# Side-chain swaps in a minibinder for a haloacid dehalogenase-like hydrolase

The target is a haloacid dehalogenase-like hydrolase from Alloscardovia, or possibly one domain of it: MSNRRIVLLDLDGTTVESHPGILASVRLTFEHFNKPLPTDDELNTFIGPPLLDSFSTHGFEDNAQEAVDFFRESYTKPYFDDPQSPGQLIPGLYLSRMYFGYLGQLQKLREMGYMLVVCTAKPQREAILLCEHIGLEYLVTGIFGATGGSDTSRLHKNEIIRYVFEKIHYSEDDGDCAVMVGDRWTDIDGAHENGIPAIGAGWGYAAEGEFEEHNCDVVAPTVDGLVEAVEKAFNNN

The starting design is a 78-residue minibinder: MKPFRVSRADIEAARENMAGFNPEAAEELLDLLQANNFDEAVYYARYWHKEGLIDYDERFYMRRAAEHYQQKAKEAAQ

Predicted structure:
């Protein structure tokens, strides 16, 4: 089992279009606490920073943790109408959709002998639920994410990559090599901190110039380019 | 050529690696491995996790073990 070629895959902004589900739960949180709803531009600032900080600066100075707790409840439990099954409720998490064409790219990578592993800053329990919901769990070797609740031992991409390497017994001495596919600078920096190249998912949520600023090794401009980008990243190492 | 079987030593090593796991799930996994029921082992690891009987690290180990011996069985058949 040595000589593995491992592709680490981010979820939010790389595998799934996650902004609508996250923002649905943010909006419901403002409603639940009877707070005025911020503008759409202000709500978009909740994507990226810790939710605790975002709620603290938007009217939850004294109860930001209660807001985060309610956000997590509506995100993981059935609070939203299912667009495909009227009258049924689904978690905000399930409002996320896989990017069009992504499944086909993963299937091709598997056929080419790559090992696929989910590596996300999303809390691991949420990542497992989402991957099961969208059918991804049968294509990947494992699903690894951040620790949850009060456990802060594994929150950032570099720590999660290191944890994956521990769990799969990753060994460069045995010929293993890996790449990180993600849409944000944290994916790039986290990969580099672990001595592996990063592939920028150009269809995600990166700002203009973000990949260049962080010395991204390969950019896949669209989902259809993912397999080619993976091949380039392994050939350039 | 005799049919592939997971060796007694391999079964005991797997039992040791699952020390601290849910003991009923661990023993059922070992029975499935001994019977070459590798697809079932993957299925039941997922099922036990879904039912809350094992955590994800246990499920991950069990899936990897089943896939490992399934591959060895394929190689032995060639």
């Amino acid at each position: 089992m040595s000589n593995r070629r491992i592709v680490l895959l981010d979820l939010d902004g790389t595998t799934v279009e996650s902004h609508p589900g996250i923002l649905a739960s943010v909006r419901l949180t403002f409603e639940h606490f009877n707070k005025p709803l911020p503008t759409d531009d202000e709500l978009n600032t909740f994507i990226g920073p810790p939710l605790l900080d975002s709620f603290s600066t938007h009217g939850f100075e004294d109860n930001a943790q209660e807001a985060v707790d309610f956000f997590r409840e509506s995100y993981t439990k059935p609070y939203f109408d299912d667009p495909q099954s009227p009258g049924q409720l689904i978690p905000g998490l399930y409002l996320s959709r896989m990017y069009f064409g992504y499944l086909g790219q993963l299937q091709k990578l598997r056929e080419m002998g790559y090992m696929l592993v989910v590596c996300t800053a999303k809390p691991q329990r949420e990542a497992i639920l989402l991957c099961e919901h969208i059918g991804l769990e049968y294509l990947v070797t494992g699903i690894f994410g951040a620790t949850g609740g009060s456990d802060t031992s594994r929150l950032h991409k570099n720590e999660i990559i290191r944890y994956v390497f521990e769990k799969i017994h990753y060994s460069e001495d045995d010929g293993d090599c890996a790449v990180m596919v993600g849409d944000r600078w944290t994916d790039i920096d986290g990969a580099h901190e672990n001595g592996i190249p990063a592939i920028g998912a150009g269809w995600g949520y990166a700002a203009e110039g973000e990949f260049e600023e962080h010395n991204c090794d390969v950019v896949a401009p669209t989902v259809d380019g993912l397999v080619e980008a993976v091949e380039k990243a392994f050939n350039n190492n | 050529m005799k049919p592939f079987r997971v060796s007694r030593a391999d079964i005991e090593a797997a039992r040791e690696n699952m020390a601290g796991f849910n003991p009923e799930a661990a023993e059922e996994l070992l029975d499935l491995l001994q019977a070459n029921n590798f697809d079932e082992a993957v299925y039941y690891a997922r099922y036990w996790h879904k039912e809350g009987l094992i955590d994800y690290d246990e499920r991950f180990y069990m899936r990897r073990a089943a896939e490992h011996y399934q591959q060895k069985a394929k190689e032995a058949a060639q």

The site centers on a target strand carrying G142, I143 and F144, with T141 in the preceding loop. Nearby helices supply the hydrophobic I128, the acidic E137, and Y163 and K167. The binder meets this surface mainly through helix 4, with further contacts from helix 3.

Every structure and outcome here is a computational prediction rather than a laboratory measurement. Each design is built on the best one so far, the incumbent, and compared with it.

## Y56E/H68Y

Both swaps sit in binder helix 4. Y56 rests against the target's I128, I143 and F144 and hydrogen bonds to the I143 backbone, while H68 has no lasting contact.

The modelled interface deteriorates sharply, leaving no reliable placement for the binder. Putting a charge where an aromatic ring covered hydrophobic residues is a likely cause, though H68Y may contribute. The starting design stays.

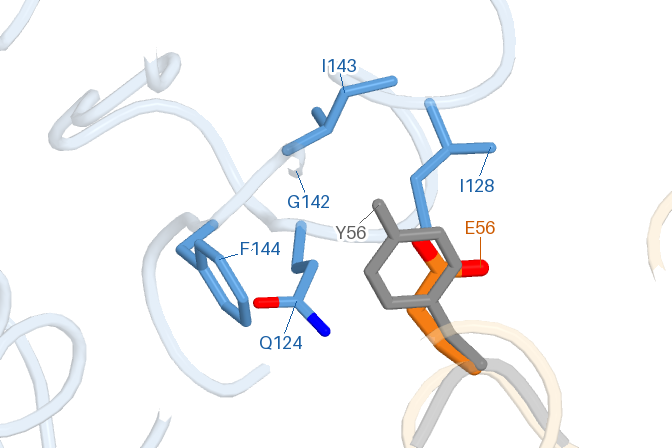
Y56E overlaid on the earlier pose near target I128, I143 and F144, with the old side chain gray, the new one orange and target residues blue. In every panel, a dashed line is a polar contact in that particular model; the discussion ignores those that don't recur across predictions.

## R59N/H68G

In binder helix 4, R59 forms a salt bridge with the target's E132, and H68 has no steady partner.

Predicted binding is far weaker, and the pose becomes uncertain. Asparagine cannot supply the bridge's positive charge, and glycine tends to destabilize helices, so either could be responsible. Neither is kept.

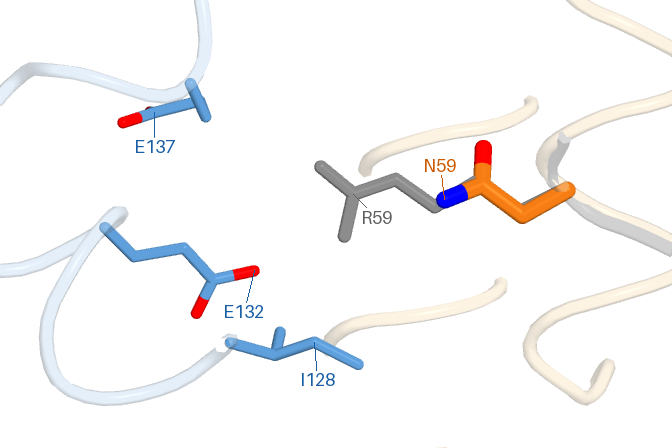
R59N overlaid on the earlier pose, with target I128, E132 and E137.

## R64I/H68K

The binder's R64, also in helix 4, leans on target T141. Its swap is paired with a lysine at the unengaged position 68.

The modelled interface improves, making this the incumbent. I64 only grazes the target's M115, T141 and I168, and K68 finds no consistent partner. Elsewhere, binder R46, D57 and F60 gain packing against target E137, K167 and I168, respectively. A smaller, uncharged residue at 64 may let the helix settle more closely, but the two swaps are not tested separately.

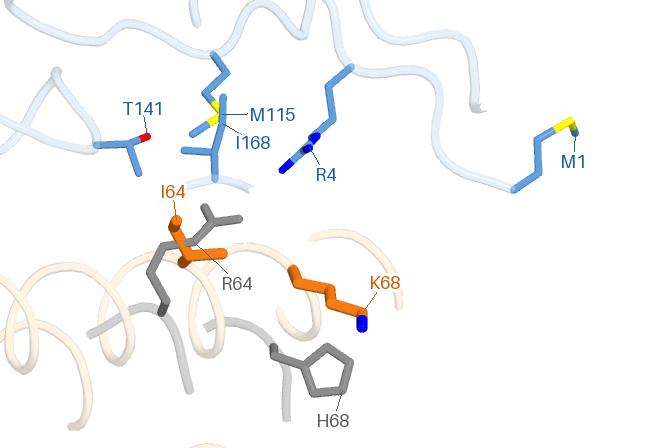
R64I/H68K beside target M1, R4, M115, T141 and I168.

## K50N/Y56F

K50, in binder helix 3, pairs with the target's E132. The swap at Y56 keeps the ring that lies on target I128, I143 and F144 but removes its hydroxyl.

This combination is predicted to be severely damaging and is dropped. With no dependable pose to inspect, the plausible explanations are chemical: phenylalanine's side chain cannot hydrogen bond to the I143 backbone, and asparagine cannot form a salt bridge.

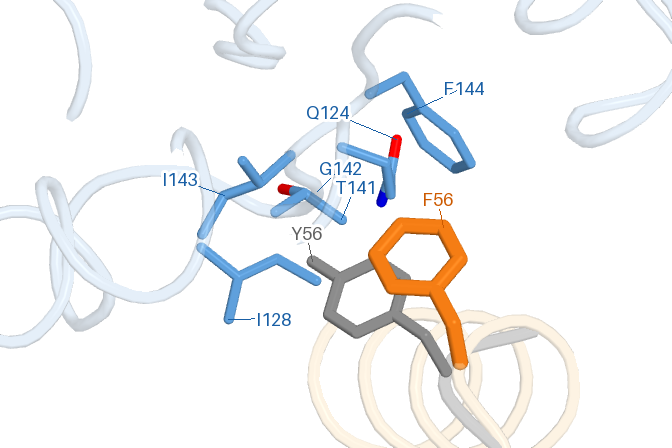
Y56F overlaid on the earlier pose, near target I128, I143 and F144.

## D57H/F60W

Binder D57 hydrogen bonds to target Y163 and forms a salt bridge with K167. One turn along helix 4, F60 lies across the target's T141, G142, F144, K167 and I168.

The incumbent holds, as predicted binding is much weaker and the binder has no clear position. Tryptophan may be too bulky for the space phenylalanine fills, and histidine lacks the negative charge that complements K167.

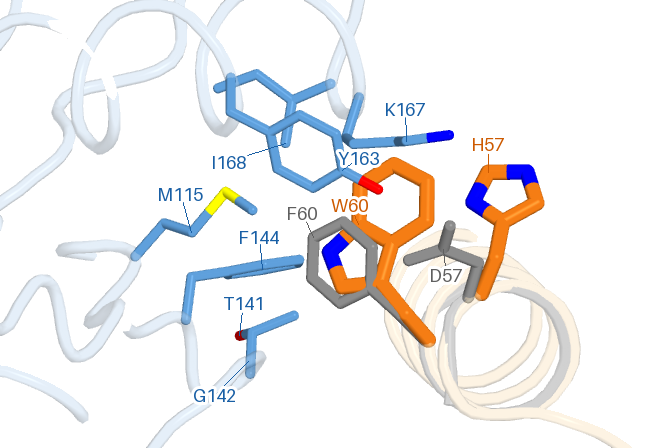
D57H/F60W overlaid on the earlier pose, among target F144, Y163, K167 and I168.

## R46N/Y56I/F60Y

R46, in binder helix 3, packs against target E137 and pairs with its charge. It changes together with Y56 and F60, the binder rings covering the target strand around F144.

The result is a steep deterioration of the modelled interface, with no trustworthy pose, so all three are discarded. Possible costs include the lost charge at 46, the lost ring and hydroxyl at 56, and a new hydroxyl in largely nonpolar surroundings at 60.

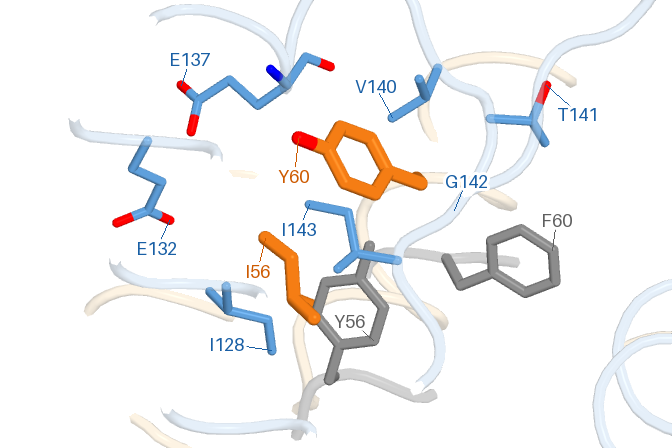
Y56I and F60Y with target I128, T141, G142 and I143.

## Y56F/F60H/E67D

Alongside swaps of the same strand-facing rings, this design shortens binder E67, a helix 4 residue that forms a salt bridge with target R110 and a hydrogen bond with T141.

Predicted binding falls far below the incumbent's, and the arrangement of the complex is unresolved. Histidine is smaller and more polar than phenylalanine, aspartate may not reach E67's partners, and position 56 again lacks its hydroxyl. Any of these could matter.

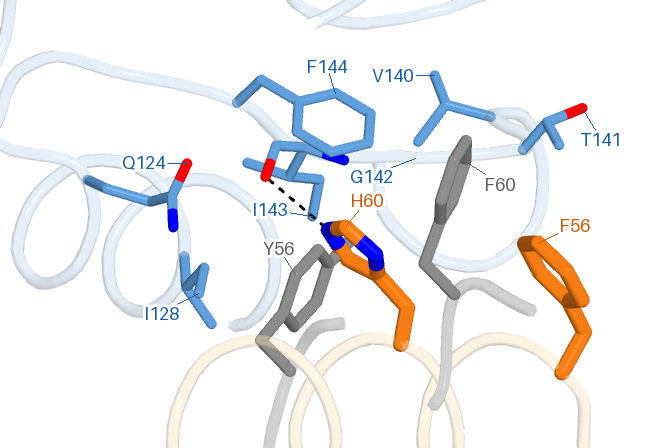
Y56F and F60H near target I128, T141, I143 and F144.

## D57E/F60M

Binder D57, the partner of target Y163 and K167, grows by one methylene. F60 trades the ring that meets target F144 and I168 for a flexible hydrophobic chain.

The pair is predicted to be highly damaging, and the incumbent stands. No convincing pose emerges. Because charge and hydrophobicity are both preserved, the result suggests that shape matters at one or both positions.

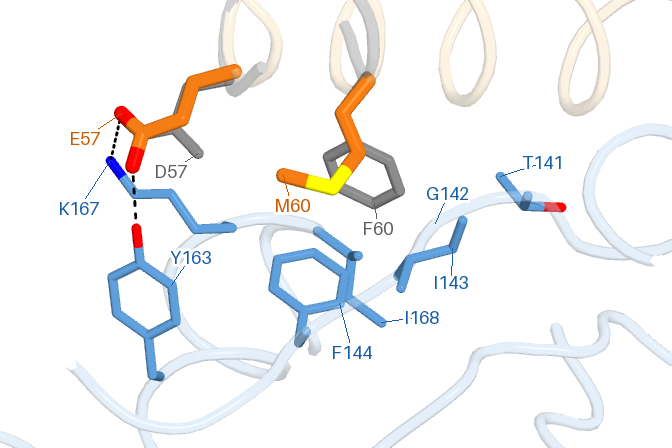
D57E/F60M beside target F144, Y163, K167 and I168.

## A13E/R63I/K68H

Neither A13, in binder helix 1, nor K68 holds a steady contact. R63, in helix 4, touches target T141 and hydrogen bonds to the backbones of E137, Y138 and V140, while sitting near the target's positively charged R110.

Predicted binding is much stronger, and all three swaps carry forward. The pose shifts. E13 hydrogen bonds to the backbone of target M1, I63 rests on T141, and the restored H68 meets M1, S2, R4 and M115. Binder N17, R46 and D57 gain packing on target H169, Y138 and Y163, respectively, while the salt bridges from R46 to target E137 and from R59 to target E132 disappear.

Relieving repulsion with R110 and engaging the target's N-terminus may outweigh the lost polar contacts. H68 had no steady contact in the starting design, so its new role probably depends on the shifted pose.

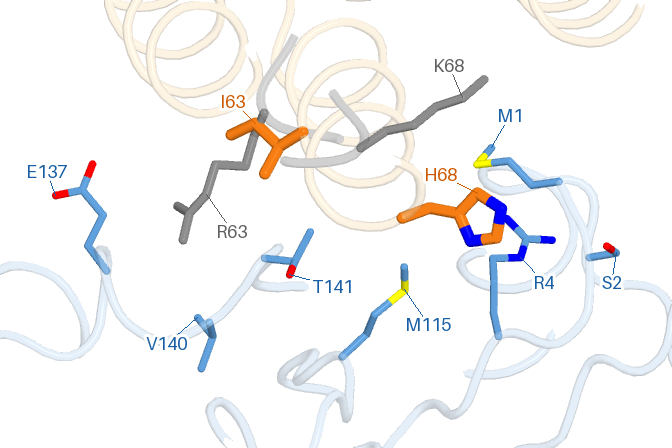
R63I and K68H with target M1, S2, R4, M115 and T141.

## D57E/Y61H

In the new incumbent, binder D57 still engages target Y163 and K167, while Y61, in helix 4, lies against target M1 and H169.

The modelled interface deteriorates greatly, and neither swap survives. The binder cannot be placed with confidence. A longer acid may fit poorly between its partners, or histidine may cover M1 and H169 less well than tyrosine does.

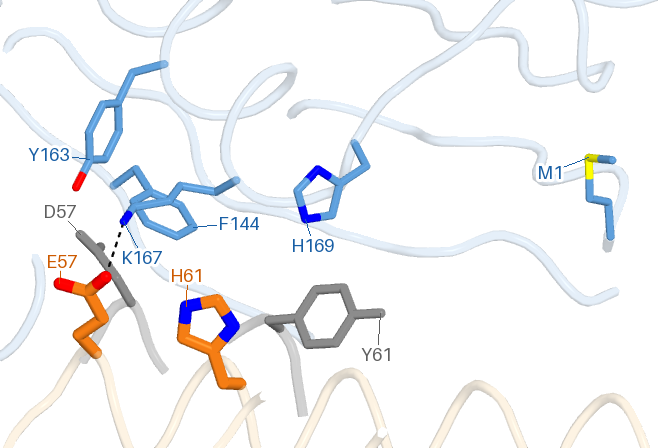
D57E/Y61H near target M1, Y163, K167 and H169.

## E13M/I63N

These swaps replace binder E13, which bonds to the target's M1 backbone, and I63, which sits on target T141.

Predicted binding is weaker, so the incumbent remains. M13 has no stable contact, while N63 keeps the packing on T141 and adds a hydrogen bond to its backbone. Binder R46 and K50 form salt bridges with target E137 and E132, but N17, F60 and Y61 lose their respective contacts with target H169, V164 and M1. The added polar contacts apparently do not repay what is lost.

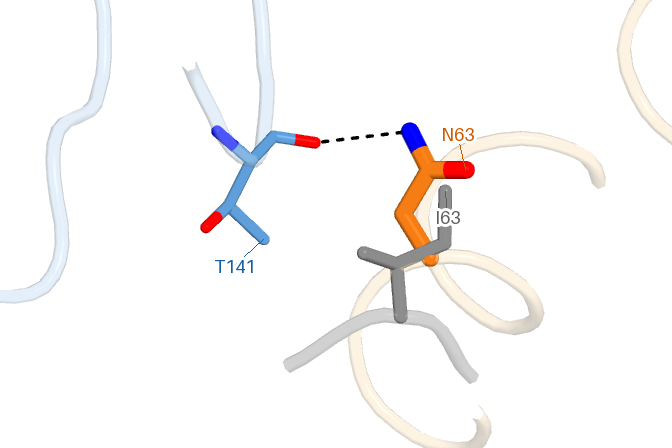
I63N beside target T141.

## N17R/D57E/Y61S

Binder N17, in helix 1, touches target H169. Y61 covers both H169 and M1, and D57 is bonded to target Y163 and K167.

Together these swaps are predicted to be very damaging, and they are set aside. R17 still reaches H169, and E57 retains the hydrogen bond and salt bridge. S61, however, loses hold of the target. Binder E13 also loses its bond to M1, Y56 its packing on F144, and F60 its packing on V117. The missing ring at 61 is a plausible cause, although the longer E57 could also displace its neighbors.

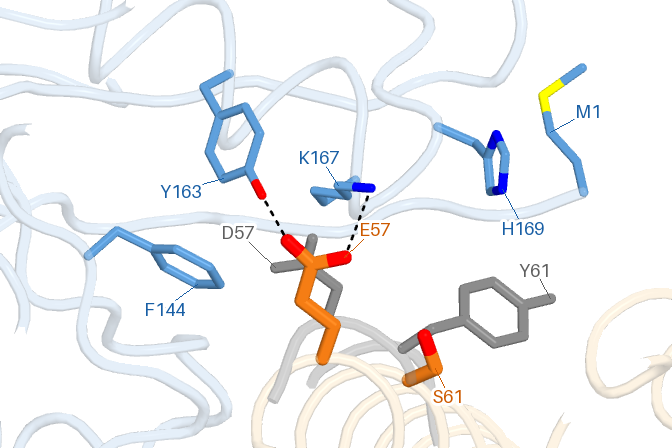
D57E and Y61S with target M1, F144, Y163, K167 and H169.

## Y56L/K72V

Leucine replaces the binder tyrosine that contacts target I128, I143 and F144. Farther along helix 4, valine replaces K72, which only brushes target S2.

Far weaker predicted binding and an undefined pose leave the incumbent in place. Given how little K72 touches, Y56L is the likelier cause. Leucine is hydrophobic, but like every other replacement tried at 56, it lacks tyrosine's combination of ring and hydroxyl.

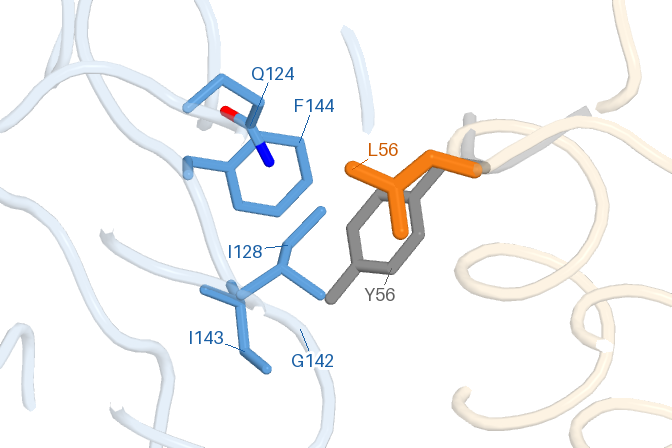
Y56L near target I128, I143 and F144.

## N37R/I64A

N37 lies in a binder loop with no regular target contact. I64 now packs against the target's M1, T141 and I168.

The modelled interface improves substantially, and this design becomes the incumbent. A64 rests against target M115, which binder H68 stops touching, and R37 has no steady partner. The progression from arginine to isoleucine to alanine fits the idea that a small residue at 64 helps seat the helix. Each step includes another swap, however, and the contacts would not explain any effect of R37.

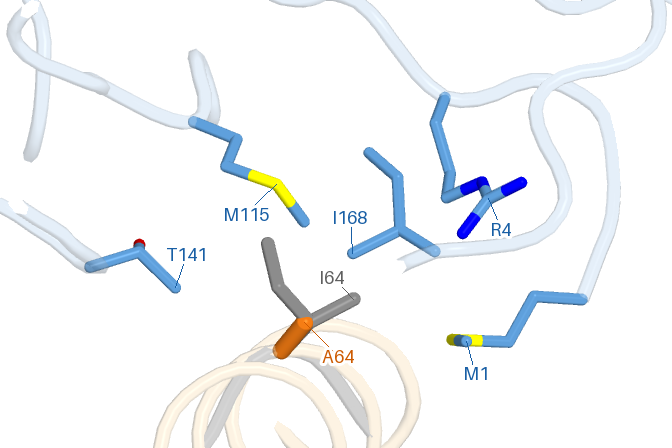
I64A among target M1, M115, T141 and I168.

## E13K/N17H

Both swaps are in binder helix 1, where E13 bonds to the target's M1 backbone and N17 touches H169.

The pair is predicted to be tolerated, with essentially no change, and the incumbent is retained. K13 makes no lasting contact, H17 keeps the packing on H169, and binder Y69 gains a hydrogen bond to the M1 backbone. Either E13's bond matters little or the other changes make up for it.

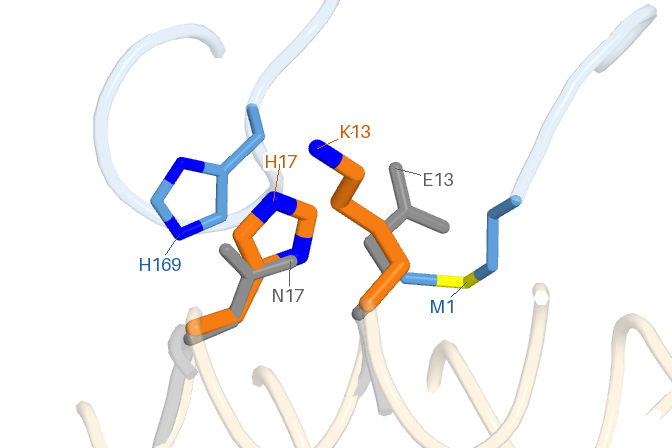
E13K/N17H beside target M1 and H169.

## The best design and what the target wants

The best design is the one produced by N37R/I64A. It differs from the start by A13E/N37R/R63I/I64A, with position 68 back at histidine. Its interface is confidently modelled, and its predicted binding is far stronger than the starting design's.

Its sequence is: MKPFRVSRADIEEARENMAGFNPEAAEELLDLLQANRFDEAVYYARYWHKEGLIDYDERFYMIAAAEHYQQKAKEAAQ

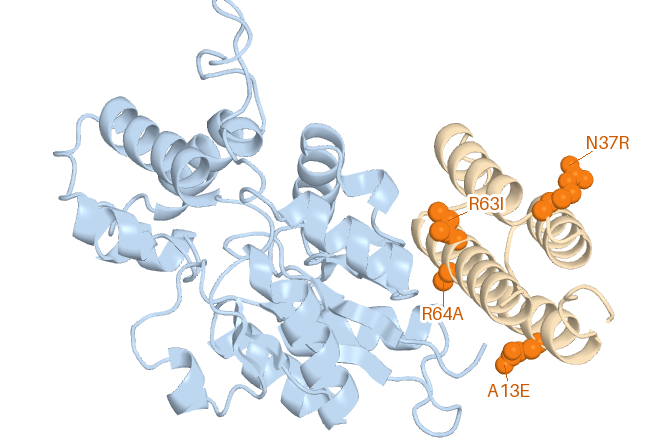
The whole final complex, with the target pale blue, the binder pale orange and side chains that differ from the start as orange spheres.

The predictions favor an interface carried by binder helix 4, although swaps always come in groups, so each position's preference is an inference. At its center, Y56 offers a ring to target I128, I143 and F144 and a hydrogen bond to the strand's backbone. D57 supplies a short acid for target Y163 and K167. F60 fits a nonpolar ring among target V117, F144, V164 and I168. Every design that alters one of these three has much weaker predicted binding, even when the swaps are conservative.

Around that center, the predictions favor tyrosine at binder position 61 against target M1 and H169, an uncharged hydrophobic residue at 63 against T141, and a small one at 64 beside M115. The best design also keeps E67 paired with target R110 and H68 against the target's N-terminus. Binder positions 13 and 17 appear more permissive.

The features to avoid, on these predictions, are a positive charge at binder position 63 near target R110, bulk at 64, and any reshaping of Y56, D57 or F60. Extra salt bridges at the edge of the site look like a poor trade when they come with lost packing around the binder's F60 and Y61.